# Mutating a nanobody against a bacterial acyl carrier protein

This site on a bacterial acyl carrier protein posed a problem of mixed chemistry. Nonpolar side chains, which favor burial, lay close to charged groups that are costly to shield from water, and a helical surface bordered a loop with exposed backbone. A binder had to accommodate all of these. The structures and effects described here were computed from predicted interfaces, and none was measured.

Target sequence: MKNYICEIFAHNVGLSPSEIFENDLTLSEIIAHSDNLHNSIDLMEVFAKTANIIEKEYGVNVRLPAFSLDTPISKVLEVFLLETQKV

Starting nanobody: QVQLQESGGGLVQPGGSLRLSCAASGRLGGNTIASWFRQAPGKEREFVAVANLGNDLAFYADSVQGRFTVSRDDAKNTVYLQMNSLKPEDTAVYYCAIRVIGDDGTRYDYWGQGTQVTVSS

The predicted pose of the binder on its target:
């Protein structure tokens, strides 16, 4: 589950998993480093797409809390993984 | 085509609250991303909040985290920005923006005209 989510997210933002996760980039840093993303709306679209894929393939309902853009991706991923395990 | 109309702005004292509304002319589906931006005189337009209407995920600017909340009323096709603990630094014109993603992945972006929020004693 974790590696699959990481791969989907990295593919959709156009960065390698190592660029994102080894450096523990914040949401704002992911936007700044990505050639595919120009703003937080684009980033939100990636999260929506990732959640839809996981919900379809695993039959889970992904509900995430609010984050500031300066939140590290490790924190966002931690919450995302907890939501996928609740069903 | 979707048309957006913001309302609910006004003059409020520091520490006060306002709720901005962004009314859409068409139905907003779960594949809709709603966002709020603001622009103070002489400054660049600044991100405030974005939310996925399909799953409640929201991102906020650091300066408003914990004070502002995005919500919606599906029956009214309206998105809200609840602003609490307002500060003079929150004074700006607030803009609503909506991104609708079509079945083929096409992005349609719509912007409102803005509503003024003034926080002053």
């Amino acid at each position: 589950m974790k590696n699959y989510i990481c791969e989907i997210f990295a593919h959709n933002v156009g960065l390698s998993p190592s660029e994102i996760f080894e450096n523990d980039l914040t949401l704002s840093e992911i936007i700044a480093h990505s050639d595919n993303l120009h703003n937080s709306i684009d980033l939100m679209e990636v999260f929506a797409k990732t959640a839809n894929i996981i919900e379809k393939e695993y039959g889970v309902n992904v509900r995430l809390p609010a984050f500031s853009l300066d939140t590290p991706i490790s924190k966002v991923l931690e919450v995302f993984l907890l939501e996928t395990q609740k069903v | 085509q979707v048309q957006l109309q913001e309302s609910g702005g006004g003059l409020v004292q520091p520490g006060g609250s306002l709720r901005l509304s962004c009314a859409a002319s068409g139905r907003l589906g779960g594949n809709t991303i709603a966002s709020w931006f603001r622009q103070a005189p002489g400054k660049e337009r600044e991100f405030v909040a974005v939310a996925n209407l399909g799953n409640d995920l929201a991102f906020y600017a650091d300066s408003v985290q914990g004070r502002f909340t995005v919500s919606r009323d599906d029956a009214k096709n309206t998105v809200y920005l609840q602003m609490n603990s307002l500060k003079p630094e929150d004074t700006a014109v607030y803009y609503c923006a909506i991104r609708v993603i079509g079945d083929d992945g096409t992005r349609y972006d719509y912007w409102g005209q803005g509503t003024q929020v003034t926080v002053s004693s």

Residues were numbered sequentially along each chain, without an antibody numbering scheme. Each mutant was made from, and compared with, the best design up to that point, called the incumbent.

## F to I at position 59

With F changed to I at position 59 in CDR2, the binder was predicted to bind about as strongly. The ring had rested against target L27, L43, M44, F47, F67 and L69. Isoleucine lost L43 and F67 but kept the others, apparently enough to cover this nonpolar patch. The starting design remained the incumbent.

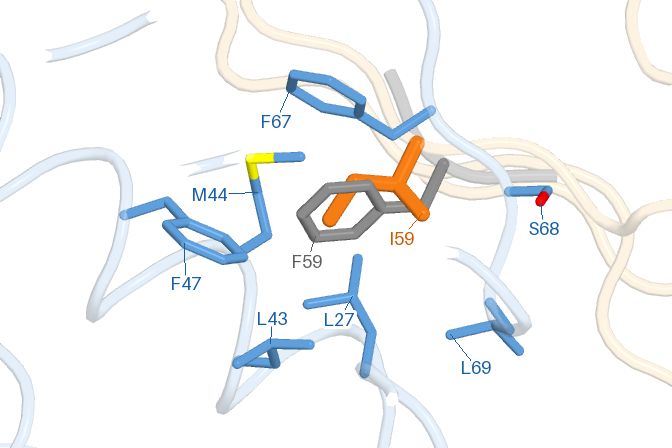
F to I at position 59 near target L27, L43, M44, F47, F67 and L69, with the old side chain gray, the new one orange and the target's residues blue. Throughout, dashed lines are the polar contacts of just the one model drawn; a bond that most other predictions lack is treated as absent in the text.

## R to M at position 99

When R to M was applied at position 99 in CDR3, predicted binding persisted nearly unchanged. Arginine had touched target I41 and formed salt bridges with D42 and E45, whereas methionine lay against I41 and E45. Binder R107 picked up a salt bridge to D42, which may have compensated. The mutation was not retained.

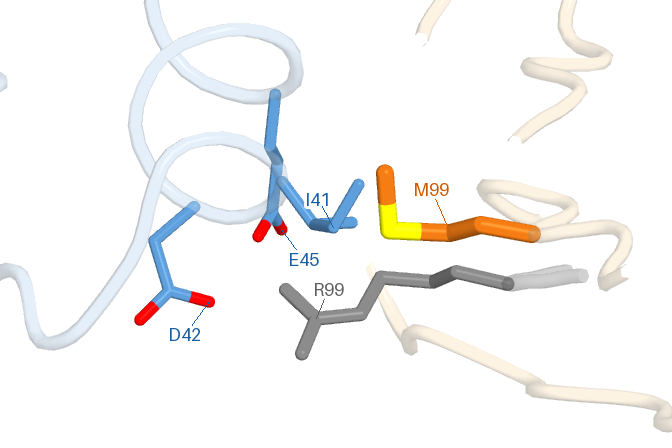
R to M at position 99, with target I41, D42 and E45.

## R to F at position 107

Upon mutation of R to F at position 107 in CDR3, the complex was predicted to form less readily. Arginine had lain against target E45 and paired with its charge. The mutant could not be placed reliably, so its contacts were unknown, though a bulky nonpolar ring plausibly made a poor neighbor for a carboxylate. It was discarded.

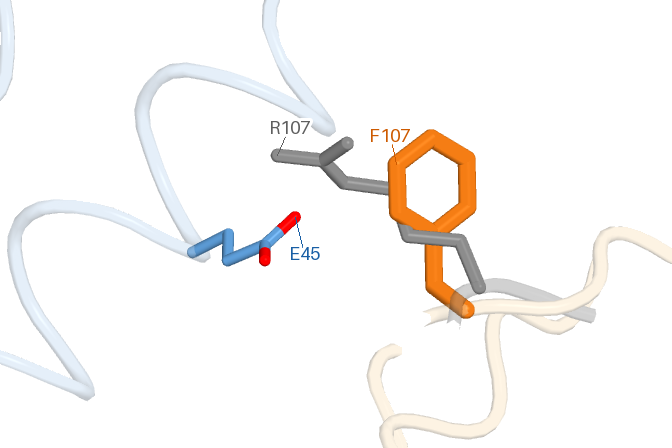
R to F at position 107, with target E45.

## L to P at position 57

If L was replaced by P at position 57 in CDR2, the binder was expected to bind far less strongly. Leucine had nestled among target M44, F47, L64 and F67, but the mutant gave no dependable binding geometry. Proline is shorter, constrains the backbone and lacks an amide hydrogen, any of which could have disturbed the fit against the target's loop. The incumbent stood.

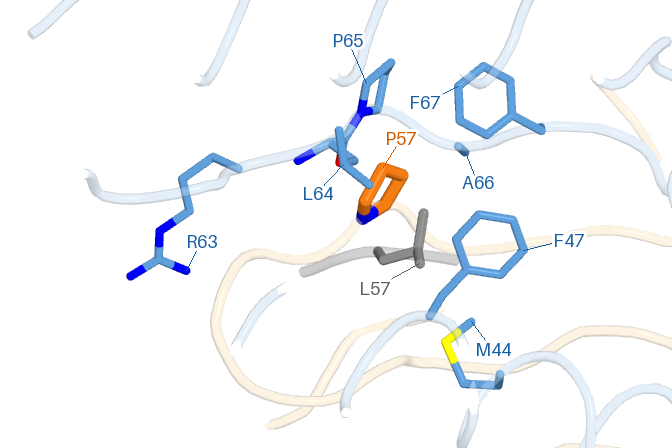
L to P at position 57, laid onto the earlier design's pose, with target M44, F47, L64 and F67.

## L to M at position 57

When L to M was introduced at position 57, predicted binding strengthened greatly. Methionine kept leucine's contacts with target M44, F47, L64 and F67 and added a backbone hydrogen bond to L64. Binder N55 also paired with the L64 backbone, and binder A58 reached target A66. The flexible, unbranched side chain may have filled the nonpolar pocket while letting CDR2 settle against the loop. This mutant became the incumbent.

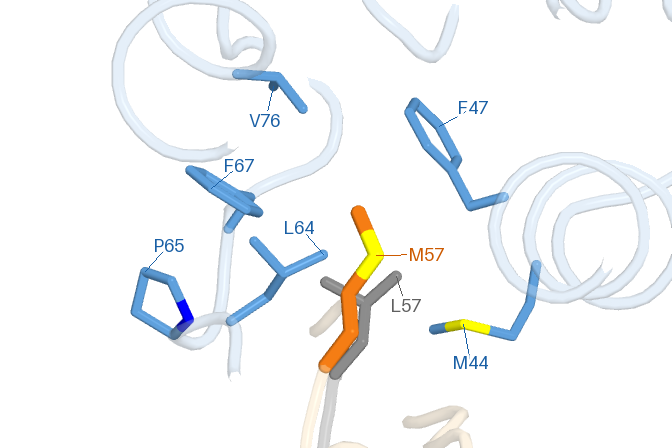
L to M at position 57, with target M44, F47, L64, F67 and V76.

## N to R at position 31 and S to I at position 35

Upon mutation of N to R at position 31 and S to I at position 35, both in CDR1, the modelled complex formed about as readily. N31 had made no consistent contact, and arginine brought a positive charge near target K56. I35 touched target I41 as serine had, while binder R99 lost its contact there. Opposing effects could not be excluded, and the pair was not retained.

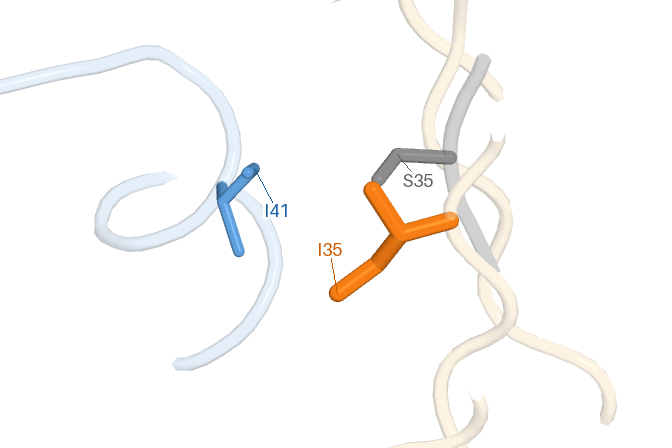
S to I at position 35, with target I41.

## I to N at position 101 and R to F at position 107

With I changed to N at position 101 and R to F at position 107, the binder was predicted to bind far less strongly. Both CDR3 residues had rested against target E45. N101 only grazed it, F107 touched it without a salt bridge, and binder R99 lost its own bridge to E45. The carboxylate thus seemed to be covered without a charged partner. F107 had been unfavorable alone in the starting design, but the share due to N101 was not isolated. The mutant was discarded.

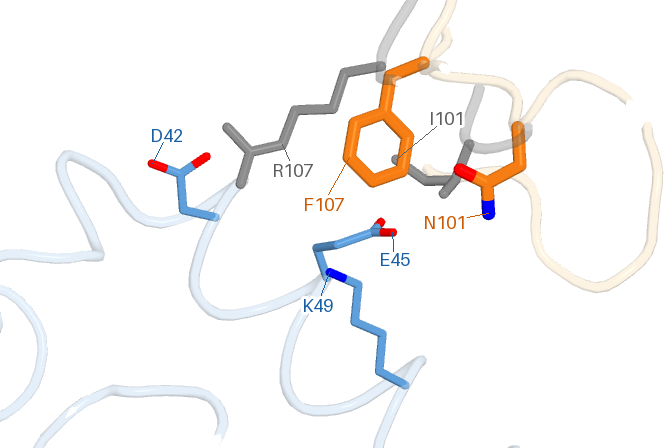
I to N at position 101 and R to F at position 107, with target D42, E45 and K49.

## R to E at position 99 and R to S at position 107

When R to E at position 99 and R to S at position 107 were applied, computed binding stayed about the same. The salt bridges to target D42 and E45 disappeared, E99 placed a like charge near E45, and S107 scarcely reached it. Binder I33 and F59 gained contacts with target A48 and S40, respectively. The contacts did not readily explain this tolerance, which suggested that the salt bridges offered little net benefit. The incumbent stood.

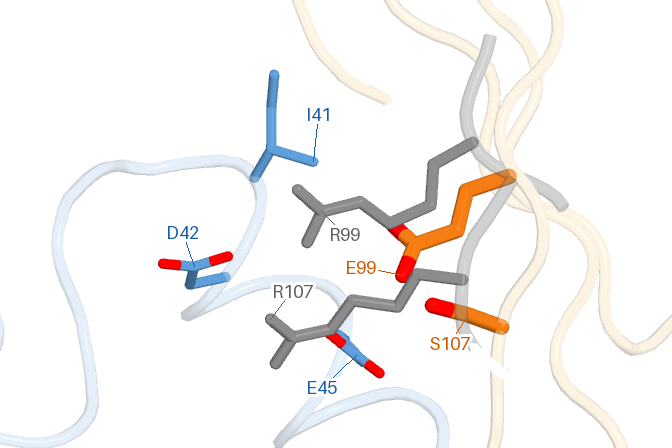
R to E at position 99 and R to S at position 107, with target I41, D42 and E45.

## N to R at position 31 and T to S at position 106

Upon mutation of N to R at position 31 and T to S at position 106, the complex was predicted to form more readily. Arginine's long side chain reached target N52, where asparagine had found no lasting partner. Position 106 in CDR3 had no stable target contact before or after. The new contact was a plausible cause, but neither mutation was tested alone, and R31 had brought no gain alongside I35. Both mutations were carried forward.

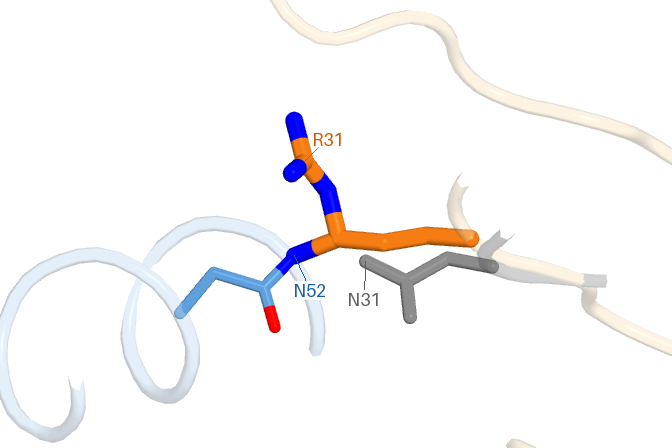
N to R at position 31, with target N52.

## R to F at position 31 and I to L at position 33

If the binder carried R to F at position 31 and I to L at position 33, it was expected to bind far less strongly. F31 lay against target A48 and K49 instead of N52, while L33 kept isoleucine's contacts with M44 and E45. In the framework, binder F47 moved from target I41 to L69, and binder Y60 gained backbone hydrogen bonds to target F67 and L69. The binder may have shifted to a poorer position, though neither mutation could be singled out. Both were dropped.

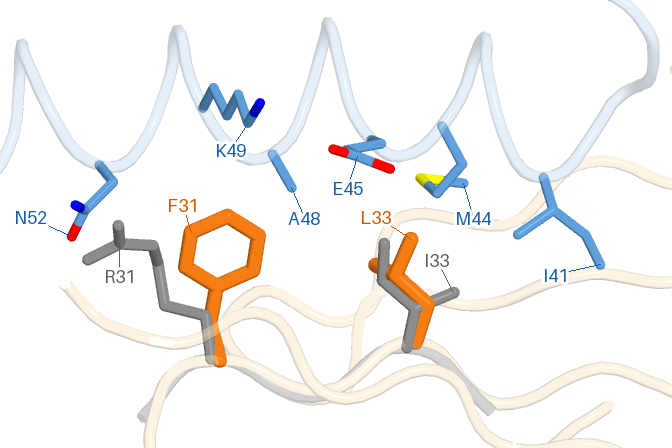
R to F at position 31 and I to L at position 33, with target M44, E45, A48, K49 and N52.

## R to S at position 107

When R to S was applied alone at position 107, predicted binding strengthened. A hydrogen bond to target E45 replaced the salt bridge. Binder G105 gained a backbone hydrogen bond to target K49, G54 gained one to target R63, and binder N55 touched target V62. A small polar residue apparently satisfied the carboxylate while letting the loops approach more closely. This mutant became the incumbent.

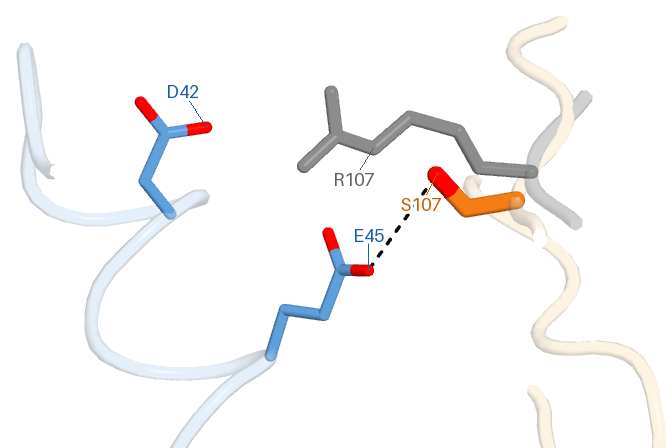
R to S at position 107, with target D42 and E45.

## V to I at position 50 and R to L at position 99

Upon mutation of V to I at position 50 and R to L at position 99, the modelled complex formed far less readily. V50 in CDR2 had sat against target S40, I41 and M44, and R99 had touched I41 and paired with D42 and E45. No reliable placement emerged. Because position 99 had tolerated other residues, crowding at position 50 was a possibility, but leucine could also have been responsible. The mutant was discarded.

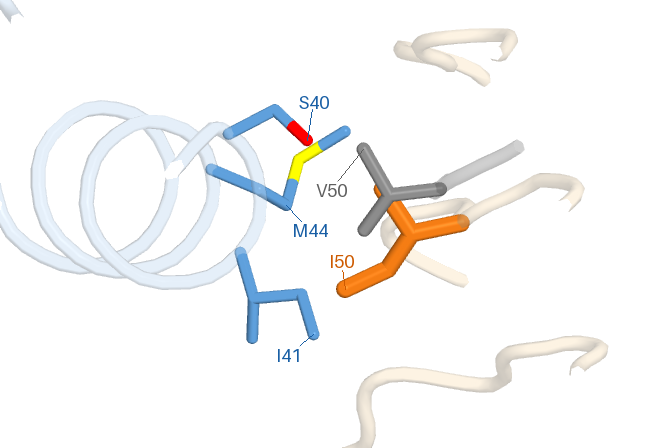
V to I at position 50, with target S40, I41 and M44.

## F to Y at position 59

With F changed to Y at position 59, the binder was predicted to bind far less strongly. Tyrosine kept target L43, M44, F67 and L69 and gained S40, but lost L27 and F47. Binder G54 and N55 also lost their backbone hydrogen bonds to the target's loop. The hydroxyl probably suited the nonpolar pocket poorly and displaced the ring. F59 was kept.

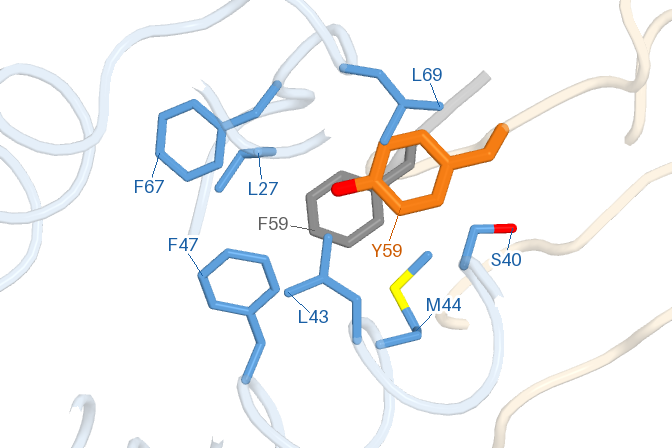
F to Y at position 59, with target L27, S40, L43, M44, F47, F67 and L69.

## G to L at position 54

When G to L was introduced at position 54 in CDR2, computed binding weakened sharply. Glycine's backbone had hydrogen-bonded to target R63, which leucine only brushed. Binder N55 lost target V62, binder F47 lost I41, and binder S107 lost its hydrogen bond to E45. The loop may have needed a backbone conformation that glycine adopts more easily. G54 was kept.

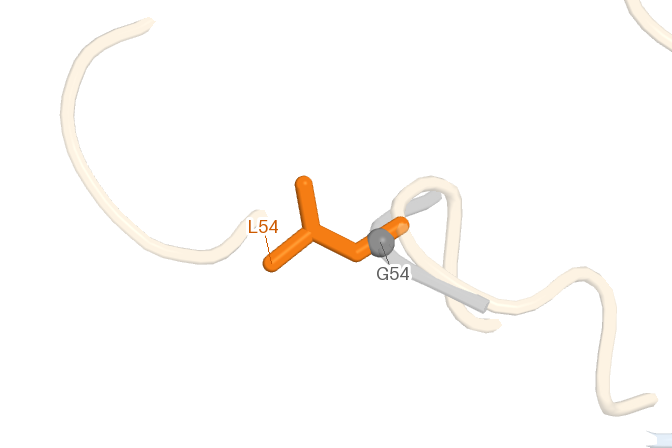
G to L at position 54, with no target residue close enough to be drawn.

## F to V at position 59

Upon mutation of F to V at position 59, the complex was predicted to form less readily. Valine reached only target L27 and L69, giving up L43, M44, F47 and F67. New backbone hydrogen bonds from binder Y60 to target F67 and L69 did not appear to compensate. Valine probably left too much of the pocket empty, whereas the larger isoleucine had still reached M44 and F47 in the starting design. The incumbent stood.

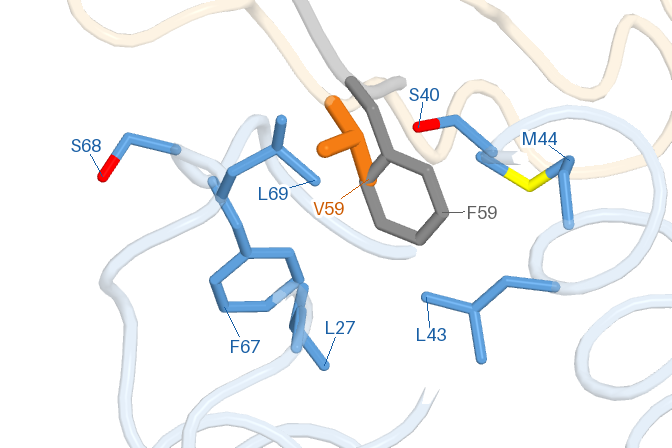
F to V at position 59, with target L27, L43, M44, F67 and L69.

## M to N at position 57

If M was replaced by N at position 57, the binder was expected to bind far less strongly. Asparagine kept target M44 and L64 and hydrogen-bonded to the backbone of L64 and P65, but lost the rings of F47 and F67. Binder G54 and N55 also lost contacts with target R63 and V62, respectively. The added polar bonds seemed a poor exchange for nonpolar burial, and M57 was kept.

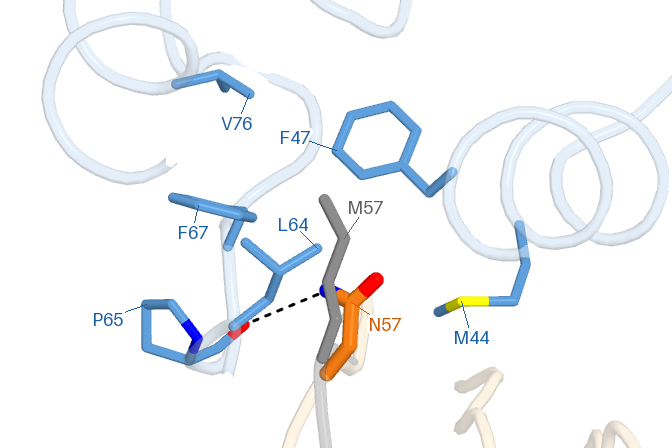
M to N at position 57, with target M44, F47, L64, P65 and F67.

## N to E at position 52 and M to L at position 57

When N to E at position 52 and M to L at position 57 were applied, predicted binding weakened greatly. Binder N52 in CDR2 had rested on target M44, whereas glutamate made only glancing contact with M44 and A48. L57 kept methionine's nonpolar partners and paired with the target L64 backbone, but binder N55 lost its own bond to L64 and its contact with V62. This agreed with the earlier preference for methionine, although a charge beside M44 could also have contributed. The mutant was discarded.

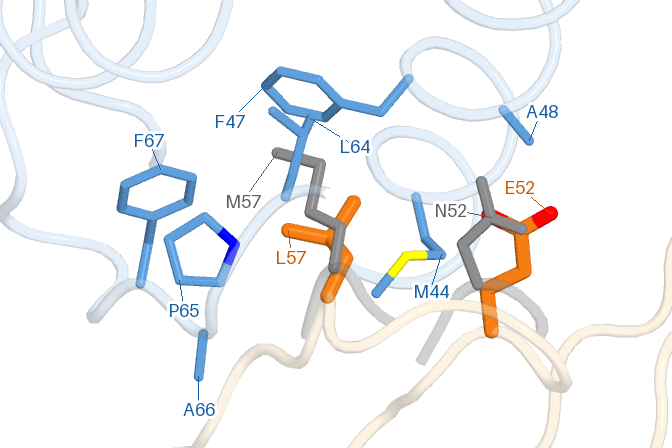
N to E at position 52 and M to L at position 57, with target M44, F47, A48, L64 and F67.

## The resulting design

The best design carried N to R at position 31, L to M at position 57, T to S at position 106 and R to S at position 107. Its interface was modelled with confidence, and it was predicted to bind far more strongly than the starting nanobody.

Final sequence: QVQLQESGGGLVQPGGSLRLSCAASGRLGGRTIASWFRQAPGKEREFVAVANLGNDMAFYADSVQGRFTVSRDDAKNTVYLQMNSLKPEDTAVYYCAIRVIGDDGSSYDYWGQGTQVTVSS

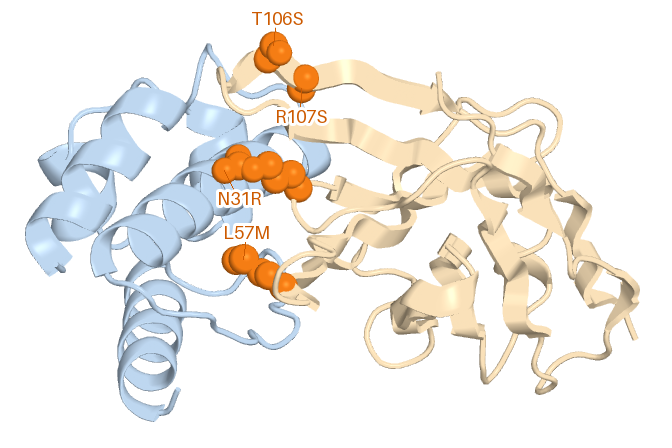
The whole final complex, with the target pale blue, the binder pale orange and the side chains that differ from the start as orange spheres.

## What the predictions favored

CDR2 carried the core of the interface, against the nonpolar patch around target M44, F47, L64 and F67. The predictions favored flexible, nonpolar methionine at binder position 57, over leucine, asparagine or proline. Position 59 called for a large hydrophobic residue: phenylalanine served and isoleucine was tolerated, while valine and tyrosine were disfavored. Glycine was preferred to leucine at position 54, where the backbone joined N55 and A58 in hydrogen bonding to the target's loop.

Near target D42 and E45, salt bridges appeared dispensable. Binder position 107 favored a small hydrogen-bonding serine over arginine, and arginine over phenylalanine, while position 99 accepted methionine. R31 with S106 was favored only as a tested pair, and evidence for keeping binder I33, V50, N52 and I101 likewise came only from combined mutations. Overall, the predictions favored filling the nonpolar patch and preserving CDR2's backbone pairing, while avoiding polar groups in that patch and an aromatic ring beside target E45.